# Side-chain recognition at a helical face of RNase P component 4

The helical face of RNase P component 4 considered here poses a problem of mixed chemistry. Aliphatic and aromatic side chains lie among arginines, lysines and a few acids, so a partner that covers the nonpolar surface must also accommodate the neighboring charges.

Target sequence: MPERSRNKPEWQIRIAKERIDILFSEAVKTKDTHLRKRYMRLAKKIGMRYNVRLGEKKRLFCSHCFHYFGAEAKRRLKNGKIVIACPGCKRIARQVYK

Starting binder, 92 residues: SKEEIVDLFLAILLALLKLFSEENSEEIEKEFSQIIKRMKSIFKKMSESVYEKSDNKAFRRIIAFEQSNSSKITESADDLIDEFILALEIRQ

Structure prediction before any mutation:
Amino acid sequence: MPERSRNKPEWQIRIAKERIDILFSEAVKTKDTHLRKRYMRLAKKIGMRYNVRLGEKKRLFCSHCFHYFGAEAKRRLKNGKIVIACPGCKRIARQVYK
Amino acid sequence: SKEEIVDLFLAILLALLKLFSEENSEEIEKEFSQIIKRMKSIFKKMSESVYEKSDNKAFRRIIAFEQSNSSKITESADDLIDEFILALEIRQ
């Protein structure tokens, strides 16, 4: 989270959250893998700009290449963590089980 | 107005995308990259003066443009669009 963005007005944070929600909604609707990655990258940029945490939405995409983890991404439980091999960059994402 | 700025940005972006798709030479790619770099700088400076109301209309217009032109969008164009969206940051 960008430390320098801490003092954004509440109405800016609200709009930033709405834009992030729009991007995730559009990622679900589109079939274009390039657009999905773009929406995830942009959502993270908006969150960093306005100090808005993505929270559970971080689990929906690769932190390295921004590939969107749809239903097609295989999730495995291993040693108390969810393990995902990113379909885009092949890196292993490990998420704490919730 | 913000709508006029968005109209201008999308018109310029579309013209640049058409130019790049019609001629794919090393010199044209270099010129395209230089133009993109300059526009990024301008849009970062614009963020101090650009105002947007809470309806997200301009943001949705930009998203719709990308969807309609997704086959033409390059990685450099993605970066430019990101900078423009961030330059439309909400101020009051």

All structures and effects on binding described here come from computation, not from measurement. Every swap is in the binder, and each mutant is compared with the parent sequence, the best design so far, which is replaced only when a mutant improves on it.

(1) Glu52Asn is predicted to have essentially no effect on binding. Glu52, in helix 3, has no steady contact with the target in this pose, and asparagine only grazes the target's Trp11. Removing the charge apparently costs little while it has no partner.

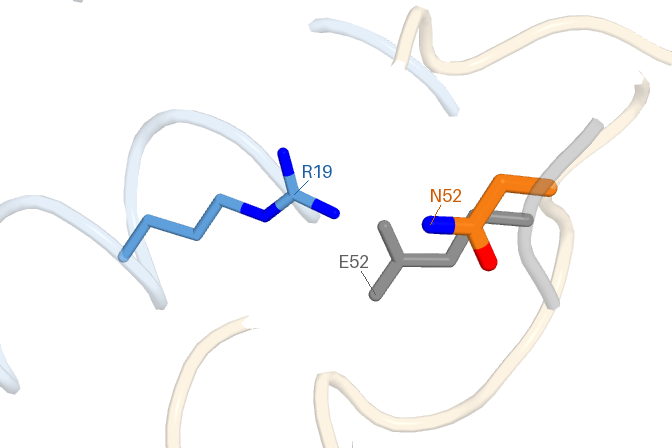
Glu52Asn near the target's Arg19, with the old side chain gray, the new one orange and target residues blue. In every panel, a dashed line is a polar contact in that particular model; the text goes by what most predictions agree on, which may be fewer bonds.

(2) For the Leu86Phe mutant, the modelled interface binds better. Leucine at this helix 4 position rests on the target's Ile46 and Arg49, whereas phenylalanine also reaches Leu42 and Lys45. The broader ring probably suits a patch formed by aliphatic residues and the hydrocarbon stems of basic ones. This mutant becomes the parent sequence.

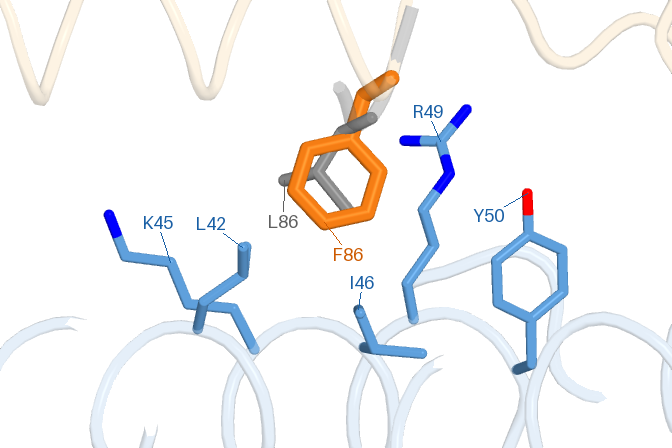
Leu86Phe with the target's Leu42, Lys45, Ile46, Arg49 and Tyr50.

(3) The Glu89Ile mutant is expected to bind about as strongly as the parent sequence. In the loop after helix 4, Glu89 forms salt bridges with the target's Arg19 and Arg49 and a hydrogen bond with Tyr50. Isoleucine instead lies against Ile15, Arg19 and Tyr50, and this nonpolar contact may offset the lost polar bonds.

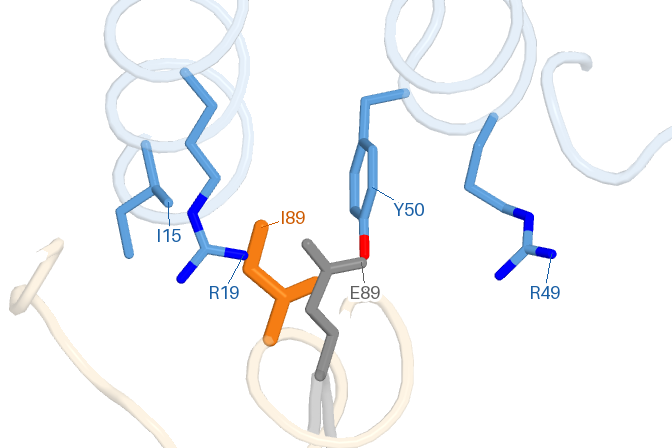
Glu89Ile with the target's Ile15, Arg19, Arg49 and Tyr50.

(4) Computed for Glu23Lys + Asp78Tyr: tighter binding. Binder position 23, in a loop, makes no steady target contact with either side chain. In helix 4, Tyr78 gives up the aspartate's salt bridge to the target's Arg38, but still lies against that residue, keeps a hydrogen bond to His34 and adds packing on the histidine. The ring is the likelier cause, although neither swap is tested alone. Both enter the parent sequence.

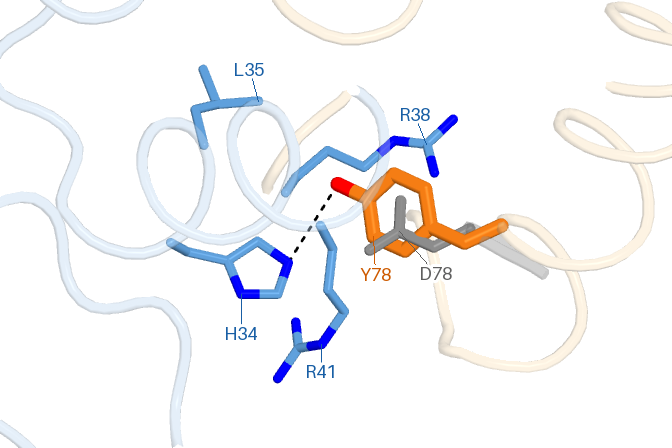
Asp78Tyr with the target's His34, Leu35, Arg38 and Arg41.

(5) In this new background, Glu89Ile is predicted to be roughly binding-neutral. Here the glutamate merely rests against the target's Arg19, and isoleucine extends the contact to Gln12 and Tyr50. The added contact brings no evident benefit, which suggests a tolerant position, and Glu89 stays.

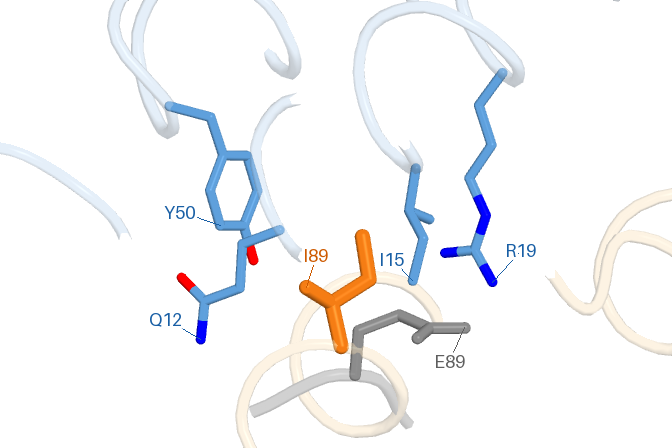
Glu89Ile with the target's Gln12, Ile15, Arg19 and Tyr50.

(6) Ile85Phe + Ile90Glu is predicted to be strongly favorable. Ile85, in helix 4, only brushes the target, whereas Phe85 settles on its Leu42 and accepts a backbone hydrogen bond from Arg19. The loop residue at 90 loses its packing on Tyr50 and is left skimming Gln12. Farther away, the binder's Glu48 and Tyr51 engage the target's Trp11 and Ile15, respectively, and Glu52 pairs with Arg14. The gain may reflect a better seating of helix 3, and neither swap can claim it alone. Both pass into the parent sequence.

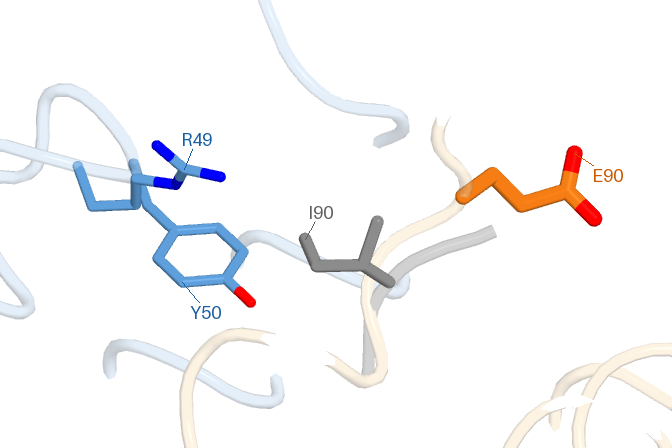
Ile90Glu with the target's Arg49 and Tyr50.

(7) For the Phe59Leu + Phe86Leu mutant, the modelled interface binds far worse. Leu59, in helix 3, still meets the target's Arg19, Ile22 and Leu23 but no longer reaches Leu42. Leu86 retains only Arg49, and the binder's contacts through Glu48, Tyr51 and Glu52 weaken. The smaller side chains probably underfill the nonpolar center, in keeping with the earlier comparison at 86.

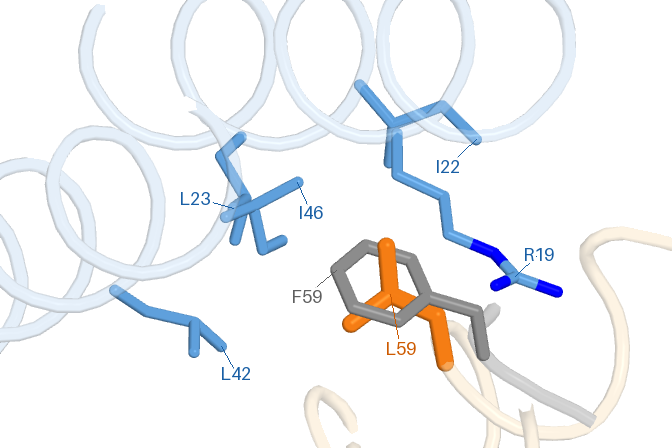
Phe59Leu with the target's Arg19, Ile22, Leu23, Leu42 and Ile46.

(8) The Asp55Ile + Asp82Ser mutant is expected to bind much less strongly than the parent sequence. Ile55, in helix 3, preserves contact with the target's Ile15 but cannot form the aspartate's salt bridge to Arg19. Ser82, in helix 4, forfeits the bridges to Arg38 and Lys45. Lost charge pairing is a plausible cause, though the share of each swap is unknown.

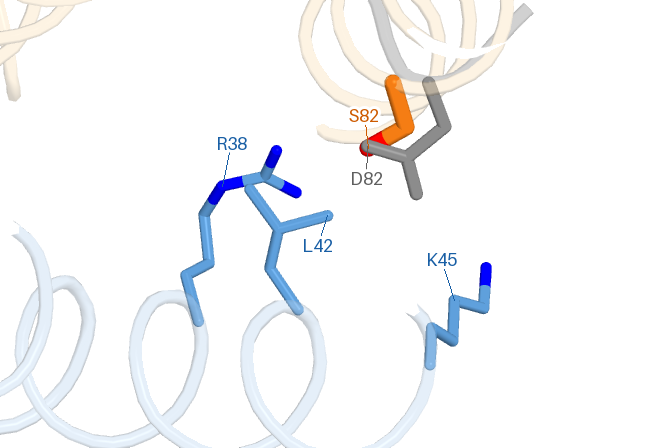
Asp82Ser with the target's Arg38, Leu42 and Lys45.

(9) Computed for Asp55Tyr: much weaker binding. Tyrosine lies against the target's Ile15 and Arg19 and hydrogen-bonds to the arginine, but the salt bridge disappears, as does the bond between Arg19 and the backbone of the binder's Phe85. This single swap suggests that a neutral hydrogen bond is a poor substitute for the carboxylate.

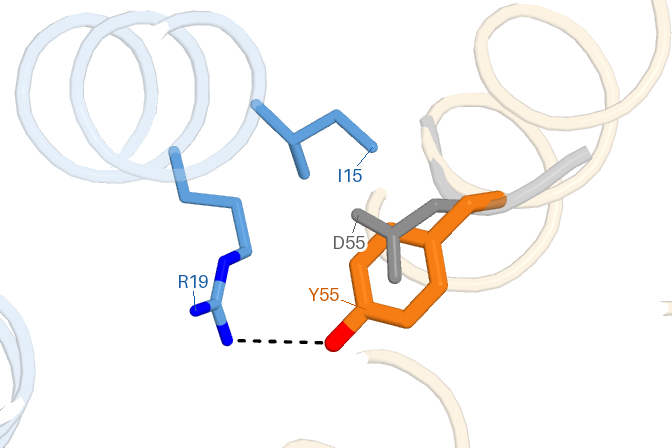
Asp55Tyr with the target's Ile15 and Arg19.

(10) Glu75Gln + Phe86Met is predicted to hinder binding severely. Glu75, in helix 4, has only a marginal contact with the target's His34, and glutamine has no steady one. Met86 keeps Lys45 and Ile46 but lets go of Leu42 and Arg49. A flexible chain seems to cover this patch less well than a ring, although the lost charge at 75 may contribute.

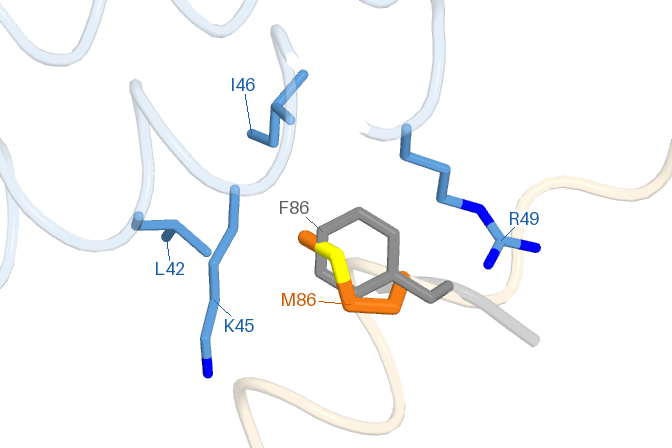
Phe86Met with the target's Leu42, Lys45, Ile46 and Arg49.

(11) Glu52Lys is predicted to be strongly unfavorable. In this parent sequence, Glu52 lies against the target's Trp11 and Ile15 and forms a salt bridge with Arg14. Lysine keeps only Trp11, the pose shifts, and the binder's Asp55 loses its bridge to Arg19. Unlike the earlier asparagine, this swap breaks an established ion pair and introduces a positive charge that the nearby arginines probably repel.

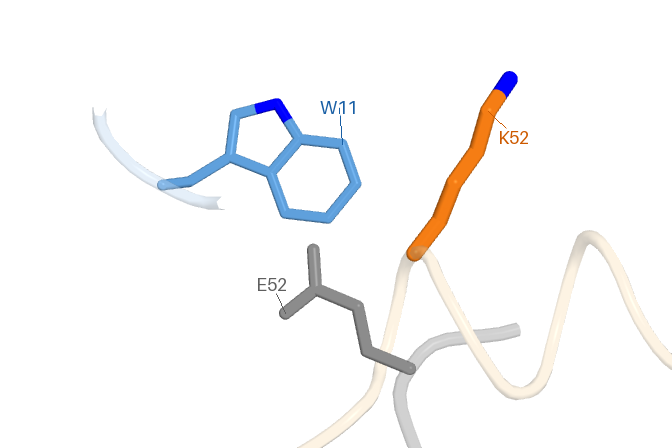
Glu52Lys beside the target's Trp11, with the old binder superposed on the new pose.

(12) For the Gln67Tyr + Asp82Glu mutant, binding is predicted to be far worse. In the parent sequence, Gln67 of helix 3 hydrogen-bonds to the target's Glu26 and Tyr39 and rests on Leu35, while Asp82 pairs with Arg38 and Lys45. Both replacements are larger and might disturb this geometry, but the mutant has no reliable modelled pose from which to judge.

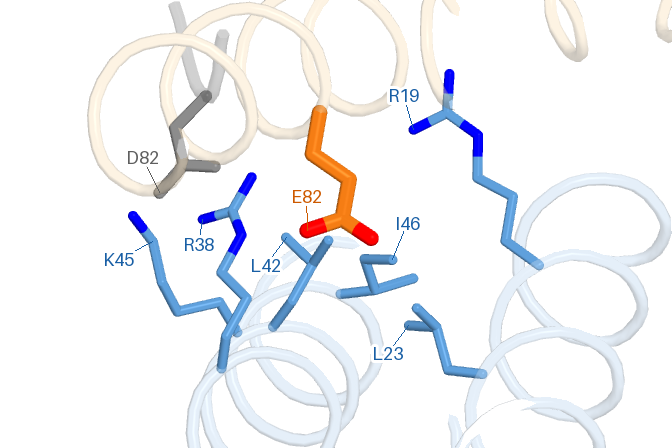
Asp82Glu, with the mutant superposed on the earlier pose, near the target's Arg38, Leu42 and Lys45.

(13) The Glu48Asp + Phe59Leu mutant is expected to bind less strongly than the parent sequence. Glu48, in helix 3, both touches and hydrogen-bonds to the target's Trp11, whereas the shorter aspartate makes no steady contact. Leu59 again misses Leu42. The pose shifts, and the binder's Glu52 separates from Arg14. Insufficient reach at either position could be responsible.

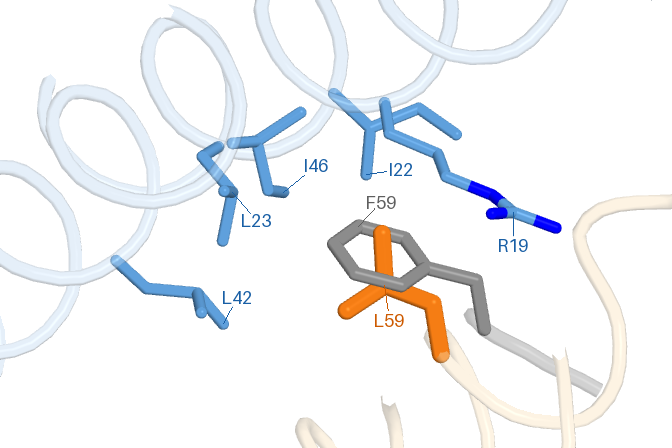
Phe59Leu with the target's Arg19, Ile22, Leu23, Leu42 and Ile46.

(14) Computed for Glu66Ala: much weaker binding. Glu66, in helix 3, lies along the target's Arg38 and forms a salt bridge with it, while alanine scarcely reaches even Leu35. The binder's Asp82, which also pairs with Arg38, apparently cannot make up for the missing charge and contact surface.

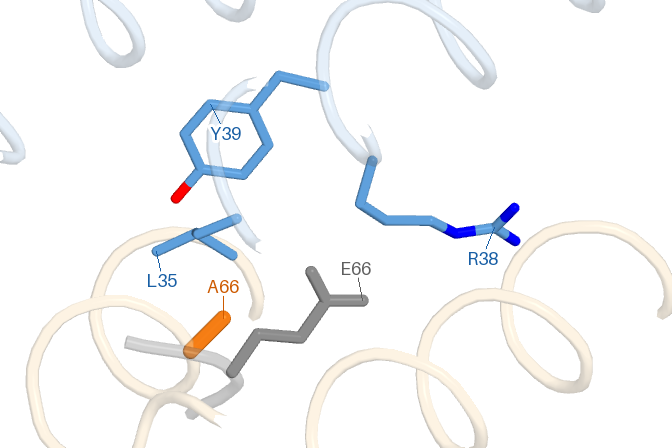
Glu66Ala with the target's Leu35, Arg38 and Tyr39.

(15) Phe86Glu is predicted to hinder binding severely. Glutamate gains a salt bridge to the target's Lys45 but abandons the ring's packing across Leu42, Lys45, Ile46 and Arg49. The binder's Phe59 also loses Leu42. Despite the basic neighbors, nonpolar coverage seems to matter more here than an ion pair.

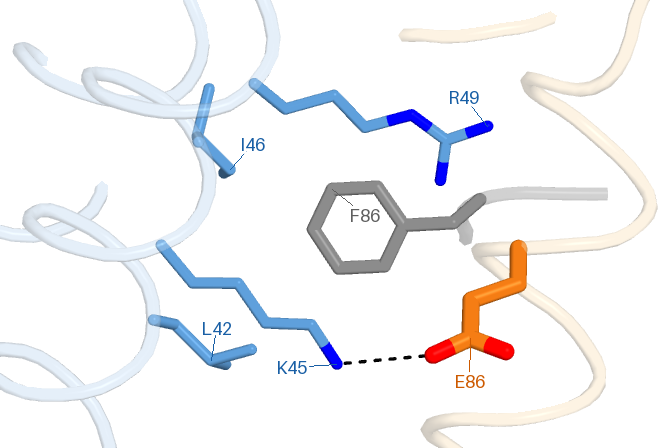
Phe86Glu with the target's Leu42, Lys45, Ile46 and Arg49.

(16) Phe59Asn + Glu66Met is predicted to be strongly unfavorable. The swaps remove the ring that covers the target's Ile22, Leu23 and Leu42, along with an acid that pairs with Arg38. Either loss could matter, but the modelled pose is too uncertain for new contacts to be assigned.

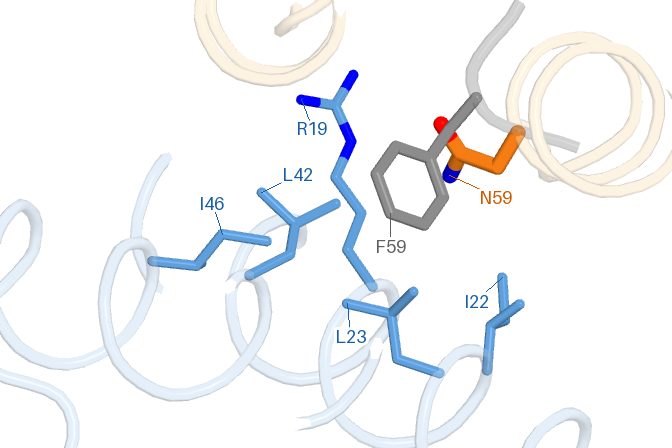
Phe59Asn with the target's Arg19, Ile22, Leu23, Leu42 and Ile46.

(17) For the Glu48Lys + Asp55Leu mutant, the modelled interface binds worse. Lys48 stays against the target's Trp11 without the hydrogen bond, and Leu55 makes only glancing contacts in place of the bridge to Arg19. The binder's Glu89 takes up that arginine, but the contacts do not clearly explain why this loss is milder than with the other swaps at 55.

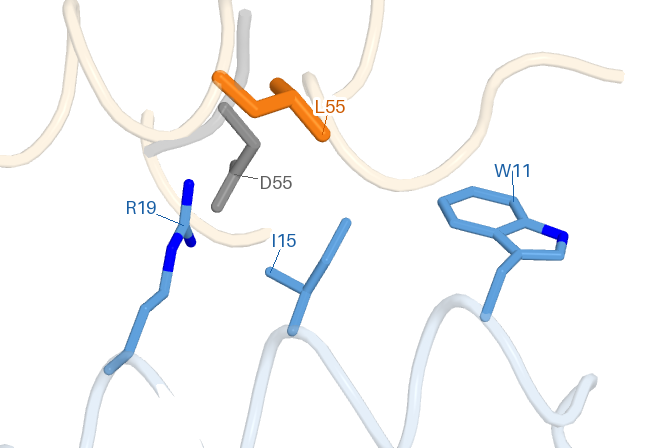
Asp55Leu with the target's Trp11, Ile15 and Arg19.

The best design overall is mutant 6, which carries Glu23Lys + Asp78Tyr + Ile85Phe + Leu86Phe + Ile90Glu. Its interface is modelled with confidence, and it is predicted to bind far better than the starting binder.

Final sequence: SKEEIVDLFLAILLALLKLFSEKNSEEIEKEFSQIIKRMKSIFKKMSESVYEKSDNKAFRRIIAFEQSNSSKITESAYDLIDEFFFALEERQ

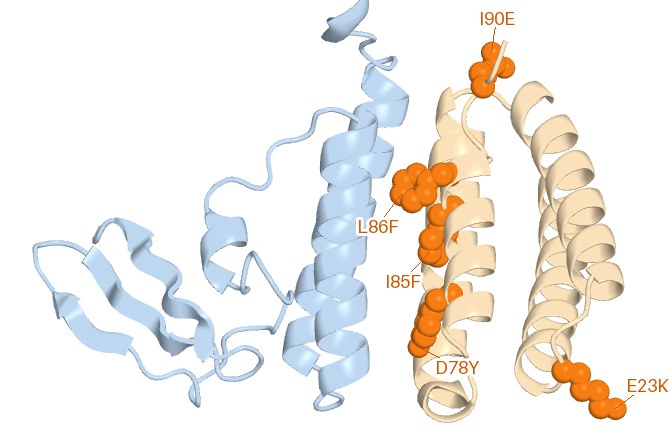
The final complex, with the target pale blue, the binder pale orange and side chains that differ from the start shown as orange spheres.

Against this target, the predictions favor an aromatic center bordered by acids, presented on helices 3 and 4. The binder's Phe59, Phe85 and Phe86 converge on the target's Leu42, with Phe59 extending to Ile22 and Leu23, and Phe86 to Ile46. The case for a ring is firmest at 86, since the evidence at 59 and 85, as for Tyr78 beside the target's His34, comes from paired swaps.

Around this center, single swaps support carboxylates at binder positions 52, 55 and 66, facing the target's Arg14, Arg19 and Arg38. Paired swaps are consistent with keeping Asp82 for Arg38 and Lys45, Glu48 for Trp11, and Gln67 for Glu26 and Tyr39. Position 89 tolerates either glutamate or isoleucine in the backgrounds tested. The predictions disfavor shrinking the central rings, placing an acid on the nonpolar patch at 86, and neutralizing or reversing the acids that pair with the target's arginines from helix 3.